The target is an HNH endonuclease signature motif containing protein from an unclassified Streptomyces.

Target sequence: MTKGLPMWDDYDRRALERLMAKCVEDEAGCWVWKGSAPGGQNRRTGGAKRYGDISYRGRQVVVHRLAYTLMVDDIPEGLQLDHLCQNTLCVNPGHLEPVTASENIRRAVAARNGGAHG

Starting binder sequence: MKEMEELFEEFERMERELDELNRKGIFFTDEEERKFRNKLNERGWKIVEFSRKYTSKEALKLIDKLMDDYFILNRKFREYRRRKRRRRKQ

This is the structural model for those sequences.
């Protein structure tokens, strides 16, 4: 009996399918999540970034982090994913860059200083 | 139909590329590795687009097989990267 073929995780395959099926591509090439997107804890006021979440192996997880892990690779310990497209509901791995928290803050400050709206 | 056959052929070439690197004990350059990963990501999205475009039973079977190939390629690429890290550490 042959057992040389790799067994891949059927759960992760289905999770990827469910995740991608709930996205819609927009004109900027973003894969915009259309599923659940709570604003974190209910008690926080507006202004907090909104991320999508999805059920994965009995837990709620941040959807763009799951998408990156399923499609690209593990996220290095201590790094965050920066949305280069500035759409926090985007799950396109080509729009996500692993960065340190300090670098992410530096980018956010630079964008605010250069993007004053009247 | 024709688009799906082309994607199967691309996945087969990508798989042979990884298998050859393993057999010869060589590795991608950083740029080649990035291009390979980007190509794989873009091809995965194409499968989703096919599932929205085609609805026949025959097409759905091909799409399911494309998803299998895509996921296997991702696992092989992860294993490639793990081998690369281990060789550098001795």
């Amino acid at each position: 009996m042959t057992k040389g073929l790799p067994m891949w995780d059927d759960y992760d395959r289905r999770a990827l399918e469910r995740l991608m099926a709930k996205c819609v591509e927009d004109e900027a090439g973003c894969w915009v999540w259309k599923g659940s997107a709570p604003g974190g804890q209910n008690r926080r006021t507006g202004g907090a970034k909104r991320y999508g979440d999805i059920s994965y192996r009995g837990r709620q997880v941040v959807v763009h982090r799951l998408a990156y892990t399923l499609m690209v690779d593990d996220i290095p310990e201590g790094l965050q994913l920066d949305h280069l497209c500035q759409n926090t509901l985007c799950v396109n791995p080509g729009h996500l860059e692993p960065v340190t928290a300090s670098e992410n803050i530096r980018r956010a400050v630079a964008a605010r200083n250069g993007g004053a709206h009247g | 139909m024709k688009e799906m056959e082309e994607l199967f052929e691309e996945f087969e070439r990508m798989e042979r590329e990884l298998d050859e690197l393993n057999r010869k004990g060589i590795f991608f350059t950083d740029e080649e590795e990035r291009k390979f990963r980007n190509k794989l990501n873009e091809r995965g999205w194409k499968i989703v687009e096919f599932s929205r475009k085609y609805t026949s039973k025959e097409a759905l079977k091909l799409i399911d097989k494309l998803m299998d190939d895509y996921f296997i390629l991702n696992r092989k690429f992860r294993e490639y990267r793990r081998r690369k890290r281990r060789r550098r550490k001795q």

Nothing here has been measured: all structures and all effects on binding are a model's predictions.

## Step 1: D64Q+N74W

Problem: In which direction does D64Q+N74W push binding?

Solution: Downward, the model predicts, so the starting design stays. On the binder's third helix, D64 forms a salt bridge with target R13 while lying near the like-charged E17, and N74 grazes target M71. Glutamine gives up the charge and tryptophan adds bulk. Either could hurt, but the variant cannot be placed reliably on the target.

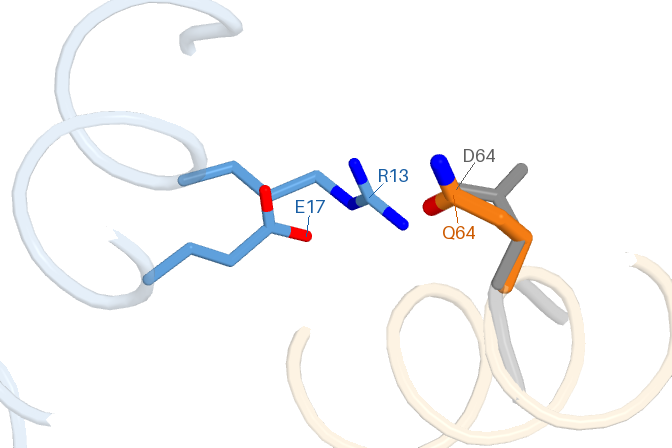
D64Q laid onto the earlier pose, with the old side chain gray, the new one orange, and target R13 and E17 blue. Only one of the repeated predictions is pictured each time, with dashes for its possible hydrogen bonds; only those that persist from model to model count as bonds in the text.

## Step 2: N41K+D68T

Problem: Should I expect N41K+D68T to leave binding intact, or change it?

Solution: Expect a change, much for the worse. Binder N41, on the second helix, rests against target P93, and binder D68, on the third, pairs with target R13. Threonine cannot keep that salt bridge, and lysine may fit poorly by the proline, though no dependable pose confirms this. Both swaps are dropped.

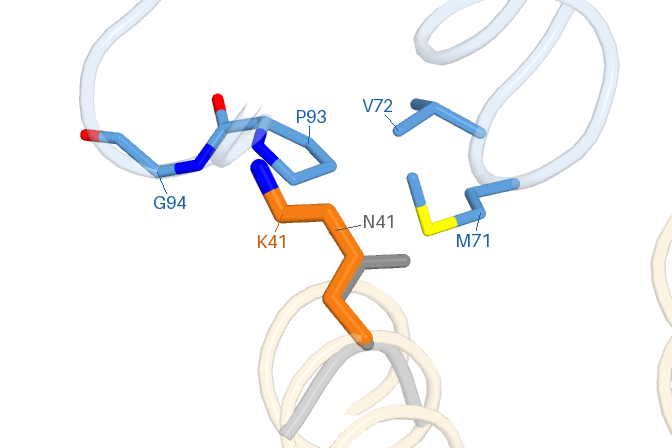
N41K overlaid on the earlier pose, near target M71, V72, P93 and G94.

## Step 3: R37H+N74D

Problem: With R37H+N74D, would the binder hold the target more firmly?

Solution: No, far less firmly in the prediction, and neither swap stays. Binder R37, on the second helix, leans on target V72, while binder N74 brushes target M71. Histidine shortens the reach, and aspartate puts a charge beside a nonpolar side chain. Both are only possible causes, since the variant's position is uncertain.

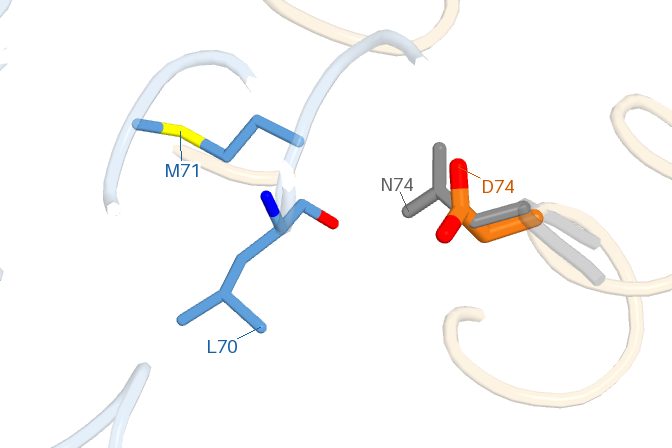
N74D overlaid on the earlier pose, beside target L70 and M71.

## Step 4: R52Y

Problem: Is R52Y a gain or a loss for binding, in your view?

Solution: Seemingly a loss, as modelled, so R52 remains. From the binder's second helix, it hydrogen-bonds to the backbone of target M20 and C23. The tyrosine variant finds no clear pose, which suggests that a flexible, positive donor reaches this backbone better than a stiff ring does.

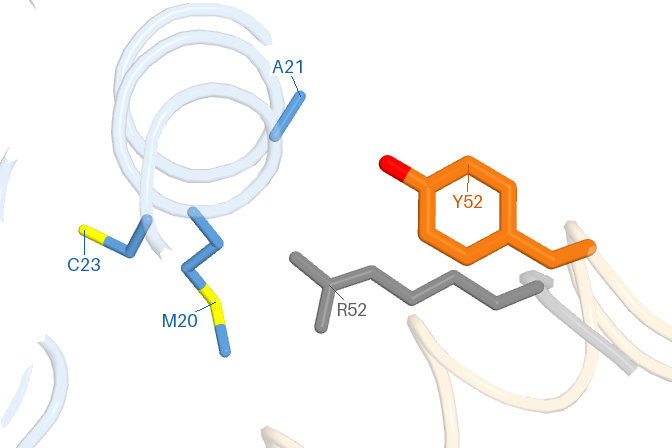
R52Y with target M20, A21 and C23.

## Step 5: Y70H+F71Y

Problem: Which way does Y70H+F71Y move binding?

Solution: Downward, by prediction, and the pair is discarded. On the binder's third helix, Y70 lies against target L16, and F71 against target W8, D12 and R13. Histidine offers less nonpolar surface, and tyrosine adds a hydroxyl that may be costly to bury. The new contacts are too uncertain to tell which matters.

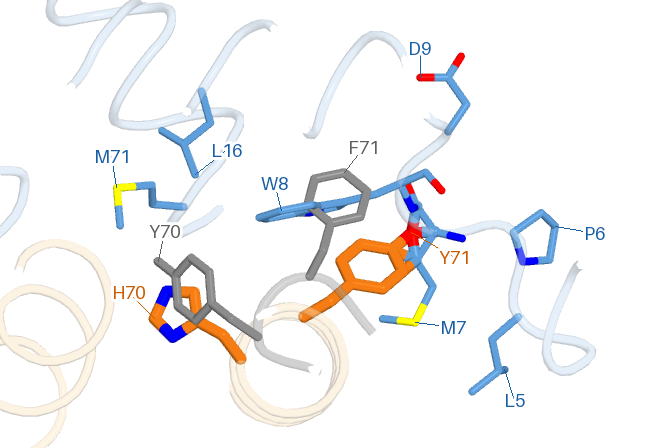
Y70H+F71Y with target residues including W8, L16 and M71.

## Step 6: W45V+F71M

Problem: Should I expect binding to come through W45V+F71M unchanged?

Solution: No, expect it to worsen. Binder W45, on the second helix, covers target M20, C23 and W31, a patch probably too broad for valine. Methionine also replaces the binder ring beside target W8 with a flexible chain. No trustworthy pose emerges, the two effects cannot be separated, and the starting design stands.

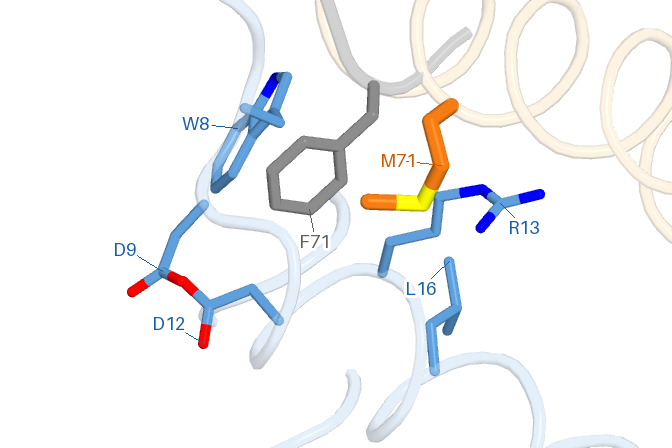
F71M among target W8, D9, D12, R13 and L16.

## Step 7: R75Y+R81E

Problem: Would a binder carrying R75Y+R81E grip more firmly?

Solution: No, its predicted grip is far weaker, and both swaps are set aside. On the binder's third helix, R75 hydrogen-bonds to the backbone of target M7 and touches W8, while R81 forms a salt bridge with target D73. Glutamate could turn that attraction into repulsion, although the variant's placement is unresolved.

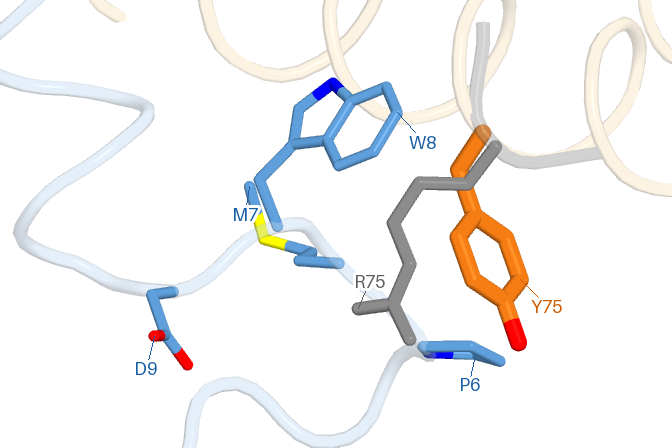
R75Y beside target P6, M7, W8 and D9.

## Step 8: F71L+R75F

Problem: Would you call F71L+R75F a gain or a loss?

Solution: Seemingly a gain in predicted binding, and this becomes the best design so far. Binder L71 keeps the contacts with target W8 and R13 but gives up D12. Binder F75 loses arginine's backbone hydrogen bond and only skims target M7 and W8. These sparser contacts do not explain the gain, and neither swap can take sole credit.

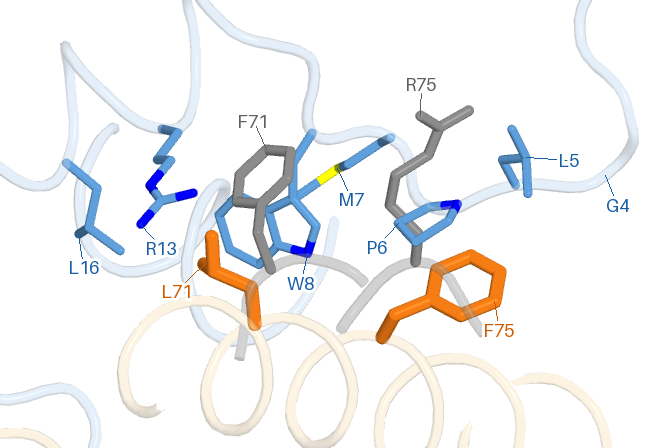
F71L+R75F with target residues including M7, W8 and R13.

## Step 9: W45F+D64S

Problem: In which direction does W45F+D64S push binding?

Solution: Downward in the model, so neither swap is kept. Binder W45 now spans target M20, C23, V24, E25 and W31 and hydrogen-bonds to E25. Phenylalanine, smaller and lacking the ring NH, loses that bond along with M20 and V24. Binder S64 still hydrogen-bonds to target R13 but cannot form the salt bridge. A bridge gained between binder R81 and target D73 apparently does not compensate.

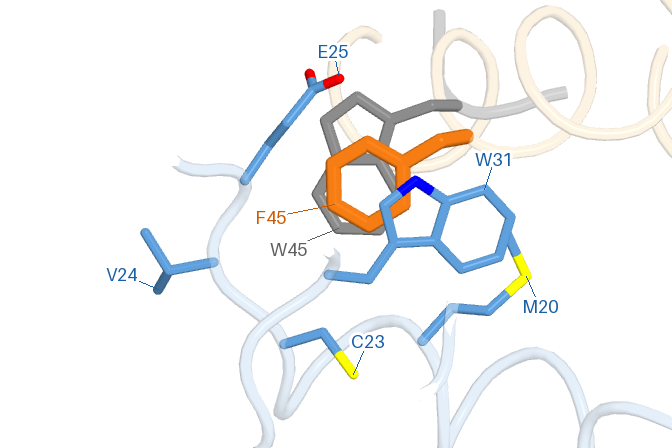
W45F against target M20, C23, V24, E25 and W31.

## Step 10: L71I+E79H

Problem: Should I expect L71I+E79H to preserve binding, or alter it?

Solution: Expect it to become much worse, and the pair is dropped. Binder L71 sits against target W8 and R13, whereas binder E79, further along the same helix, has no lasting target contact. Isoleucine branches nearer the backbone and may fit less well, but there is no reliable pose, and E79H cannot be ruled out.

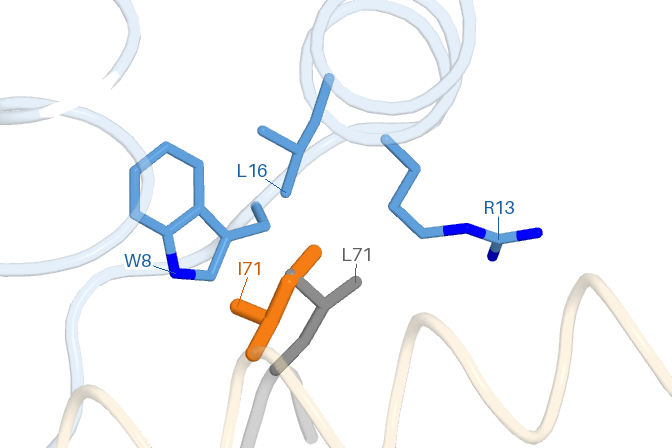
L71I with target W8, R13 and L16.

## Step 11: R78V+R81V

Problem: Given R78V+R81V, would the binder hold on more tightly?

Solution: No, far less tightly by prediction, so both arginines stay. On the binder's third helix, R78 lies against target D73, and R81 lightly touches target Y68 and V72. The valines remove reach and positive charge near an acidic target loop, which may be why the model finds no settled arrangement.

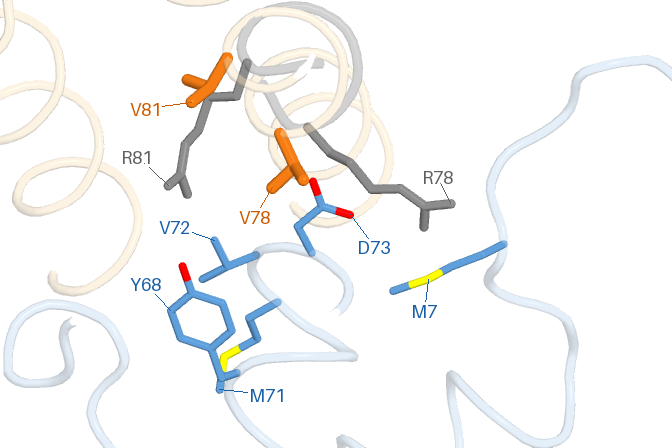
R78V+R81V overlaid on the earlier pose, near target Y68, V72 and D73.

## Step 12: R81L

Problem: Is R81L alone a gain or a loss, in your view?

Solution: Seemingly a large loss, as computed, and it is not kept. Binder R81's faint contacts with target Y68 and V72 do not explain so large an effect, and the leucine variant has no dependable pose. Attraction to nearby target D73 may matter even without a steady salt bridge, which would also fit the glutamate and valine variants.

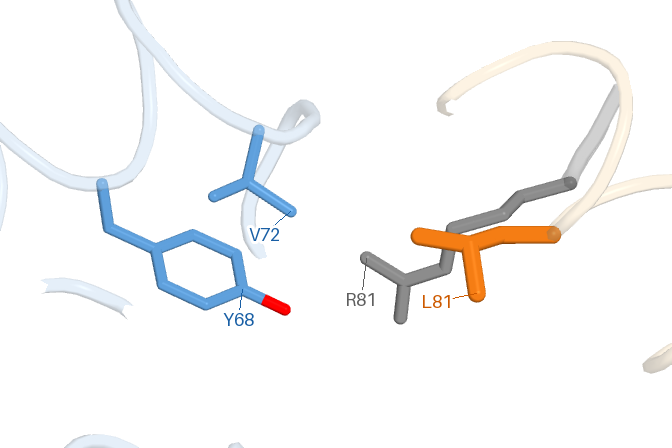
R81L beside target Y68 and V72.

## Step 13: R37E+D64E

Problem: Where does R37E+D64E send binding?

Solution: Sharply downward, the model predicts, and both swaps are discarded. R37E reverses the charge of the binder residue resting on target V72. D64E keeps its charge but lengthens the side chain, perhaps disturbing the bridge to target R13 or approaching target E17. Without a credible pose, the cause remains open.

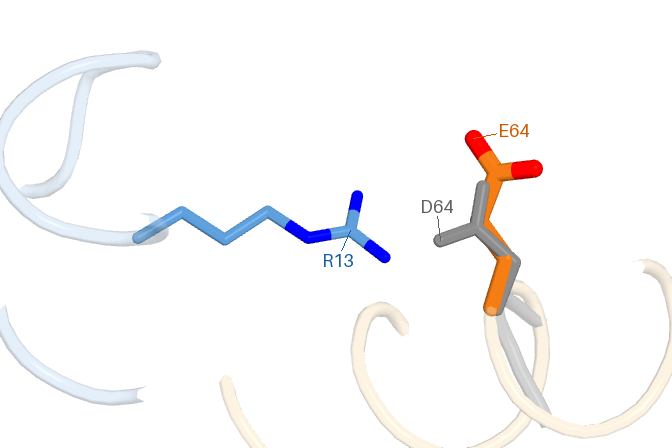
D64E overlaid on the earlier pose, with target R13.

## Step 14: S51K

Problem: Should I expect S51K to leave binding intact, or change it?

Solution: Expect a change for the better. Binder S51, on the second helix, makes no consistent target contact, but lysine reaches target E17 and forms a salt bridge. That charge pair is the likely source of the gain, which comes even though binder W45 loses touch with target M20. S51K joins the best design so far.

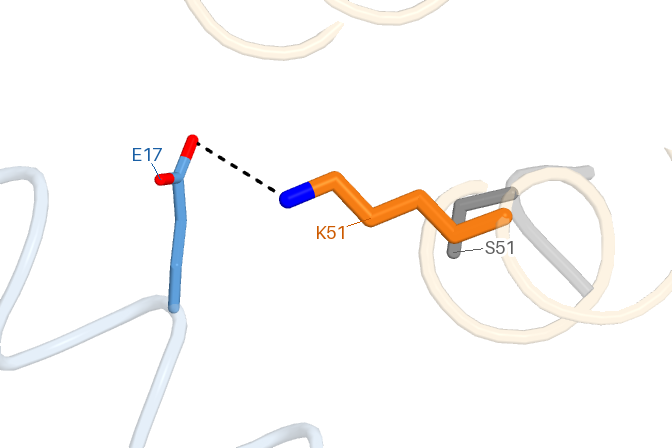
S51K with target E17.

## Step 15: E49Q+R52K

Problem: With E49Q+R52K, would the binder hold the target more firmly?

Solution: Yes, more firmly in the prediction, and both swaps carry forward. On the second helix, binder E49 sits near the like-charged target E25. Neutral glutamine removes that pairing and hydrogen-bonds to the backbone of target M20. Binder K52 keeps arginine's current bonds to the backbone of target A21 and C23, and also nestles against A21.

Elsewhere, binder R37, N41 and W45 gain packing while binder N74 and R78 lose some. Relief of repulsion plausibly helps, but neither swap is tested alone.

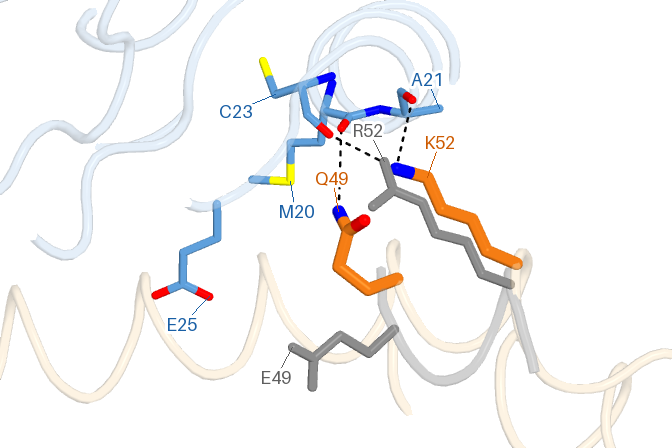
E49Q+R52K with target M20, A21, C23 and E25.

## Step 16: E42P+R78Y

Problem: Would you judge E42P+R78Y a gain or a loss?

Solution: Seemingly a heavy loss in modelled binding, so neither swap stays. Binder E42 only grazes target W31, but proline there could distort the second helix. Binder R78 now hydrogen-bonds to the backbone of target T69 and L70, which tyrosine may be unable to match. The variant's pose is too uncertain to decide between these explanations.

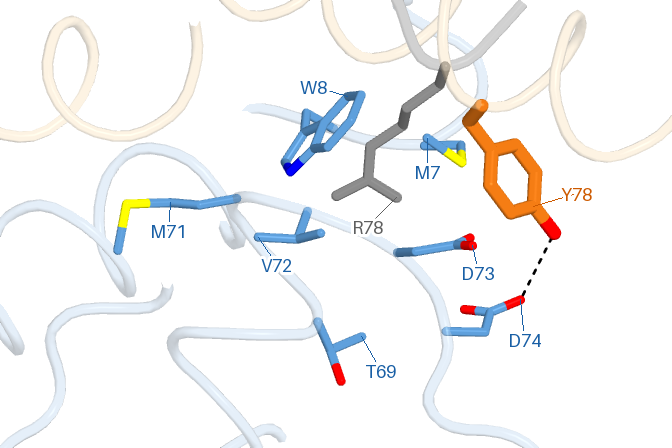
R78Y with target residues including T69, V72 and D73.

## Step 17: E42N+M67Y

Problem: In which direction does E42N+M67Y push binding?

Solution: Upward, by prediction, making this the best design so far. On the third helix, binder M67 touches target R13; tyrosine lies along both R13 and E17 and hydrogen-bonds to their backbone. Binder N42 merely brushes target W31 and N92.

Binder R78 regains contact with target D73, and binder R82 forms a salt bridge to it, while backbone hydrogen bonds from binder D64 to target R13 and binder R78 to target T69 disappear. The tyrosine looks the likelier contributor, though nothing isolates it.

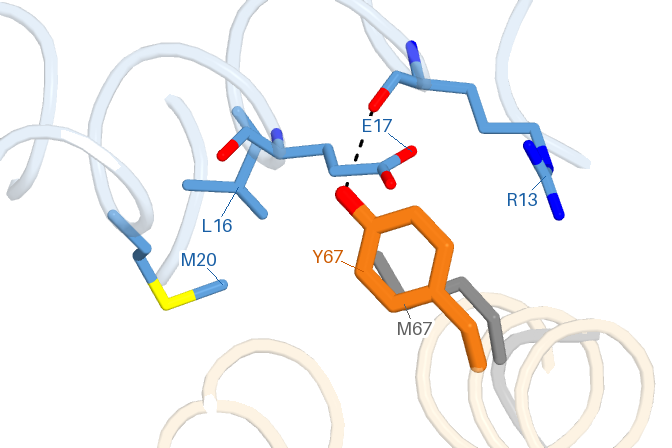
M67Y against target R13, L16, E17 and M20.

## Step 18: L71Y+R81Q

Problem: Should I expect L71Y+R81Q to leave binding as it is?

Solution: No, expect it to be far worse, and the pair is dropped. Binder Y71 keeps leucine's contact with target W8 but loses R13. Binder R81 rests on target V72 and bonds to its backbone, whereas glutamine finds no steady partner.

Binder R37 shifts its hydrogen bond from target P93 to M71, binder F75 meets target L5, and binder N41 and Q49 lose their bonds to the target backbone. The disturbance thus appears to spread across both helices.

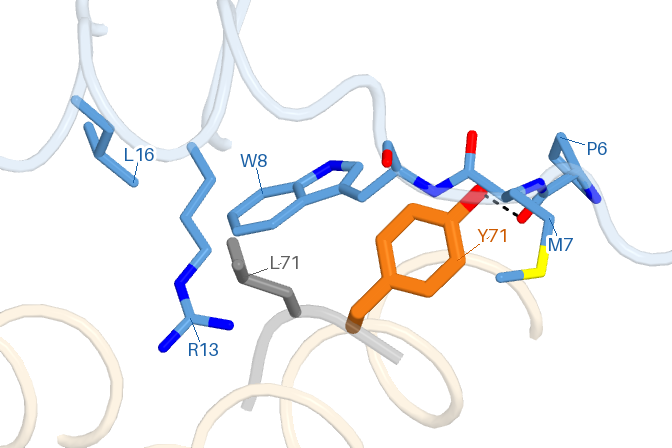
L71Y with target P6, M7, W8, R13 and L16.

## Step 19: N41H+I72Q

Problem: Would N41H+I72Q give the binder a firmer hold?

Solution: No, the predicted hold is about as firm as before, and the swaps are not adopted. Like asparagine, binder H41 bonds to the backbone of target M71 and touches M71 and P93. On the third helix, binder Q72 rests on target M7 just as isoleucine does. The preserved contacts fit the unchanged outcome.

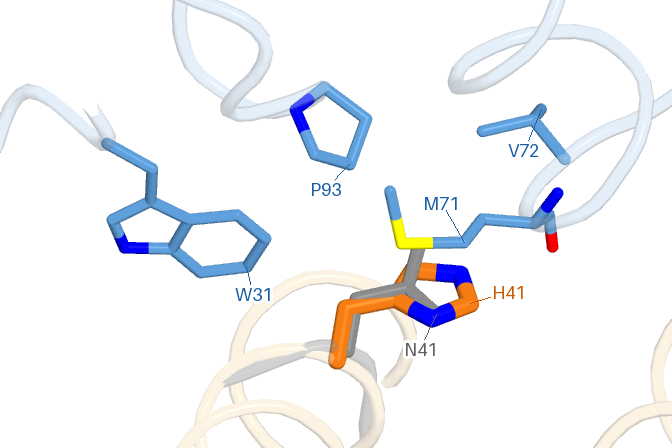
N41H with target W31, M71, V72 and P93.

## What this target wants

The best design overall carries E42N+E49Q+S51K+R52K+M67Y+F71L+R75F and is predicted to bind far better than the start, with a confidently modelled interface.

Final binder sequence: MKEMEELFEEFERMERELDELNRKGIFFTDEEERKFRNKLNNRGWKIVQFKKKYTSKEALKLIDKLYDDYLILNFKFREYRRRKRRRRKQ

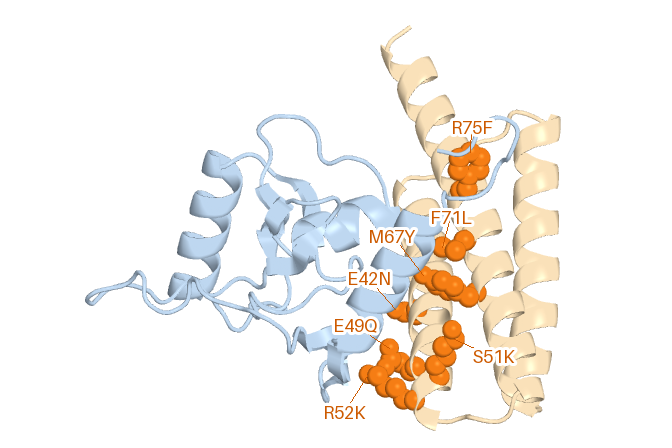
The final complex, with the target pale blue, the binder pale orange, and side chains that differ from the start as orange spheres.

On the binder's second helix, the predictions favor a broad tryptophan at 45 over target M20, C23 and W31, and lysine at 51 facing target E17. They also favor donors to the target backbone: arginine at 37, asparagine or histidine at 41, neutral glutamine at 49 and flexible lysine at 52.

On the third helix, they favor tyrosine at 67 along target R13 and E17, aspartate at 68 paired with target R13, and leucine at 71 together with phenylalanine at 75 beside the target loop from P6 to W8. Binder arginines at 78, 81, 82 and 85 meet target V72 and the acidic D73 and D74.

The clearest things to avoid are R52Y and R81L, each of which lowers predicted binding alone. Evidence from paired swaps is less certain, but it argues against shrinking binder W45, putting proline at 42, replacing binder R37, D64, D68 or R78, or using tyrosine or isoleucine at 71. Every variant that removes the positive charge at binder position 81 is predicted to bind far worse.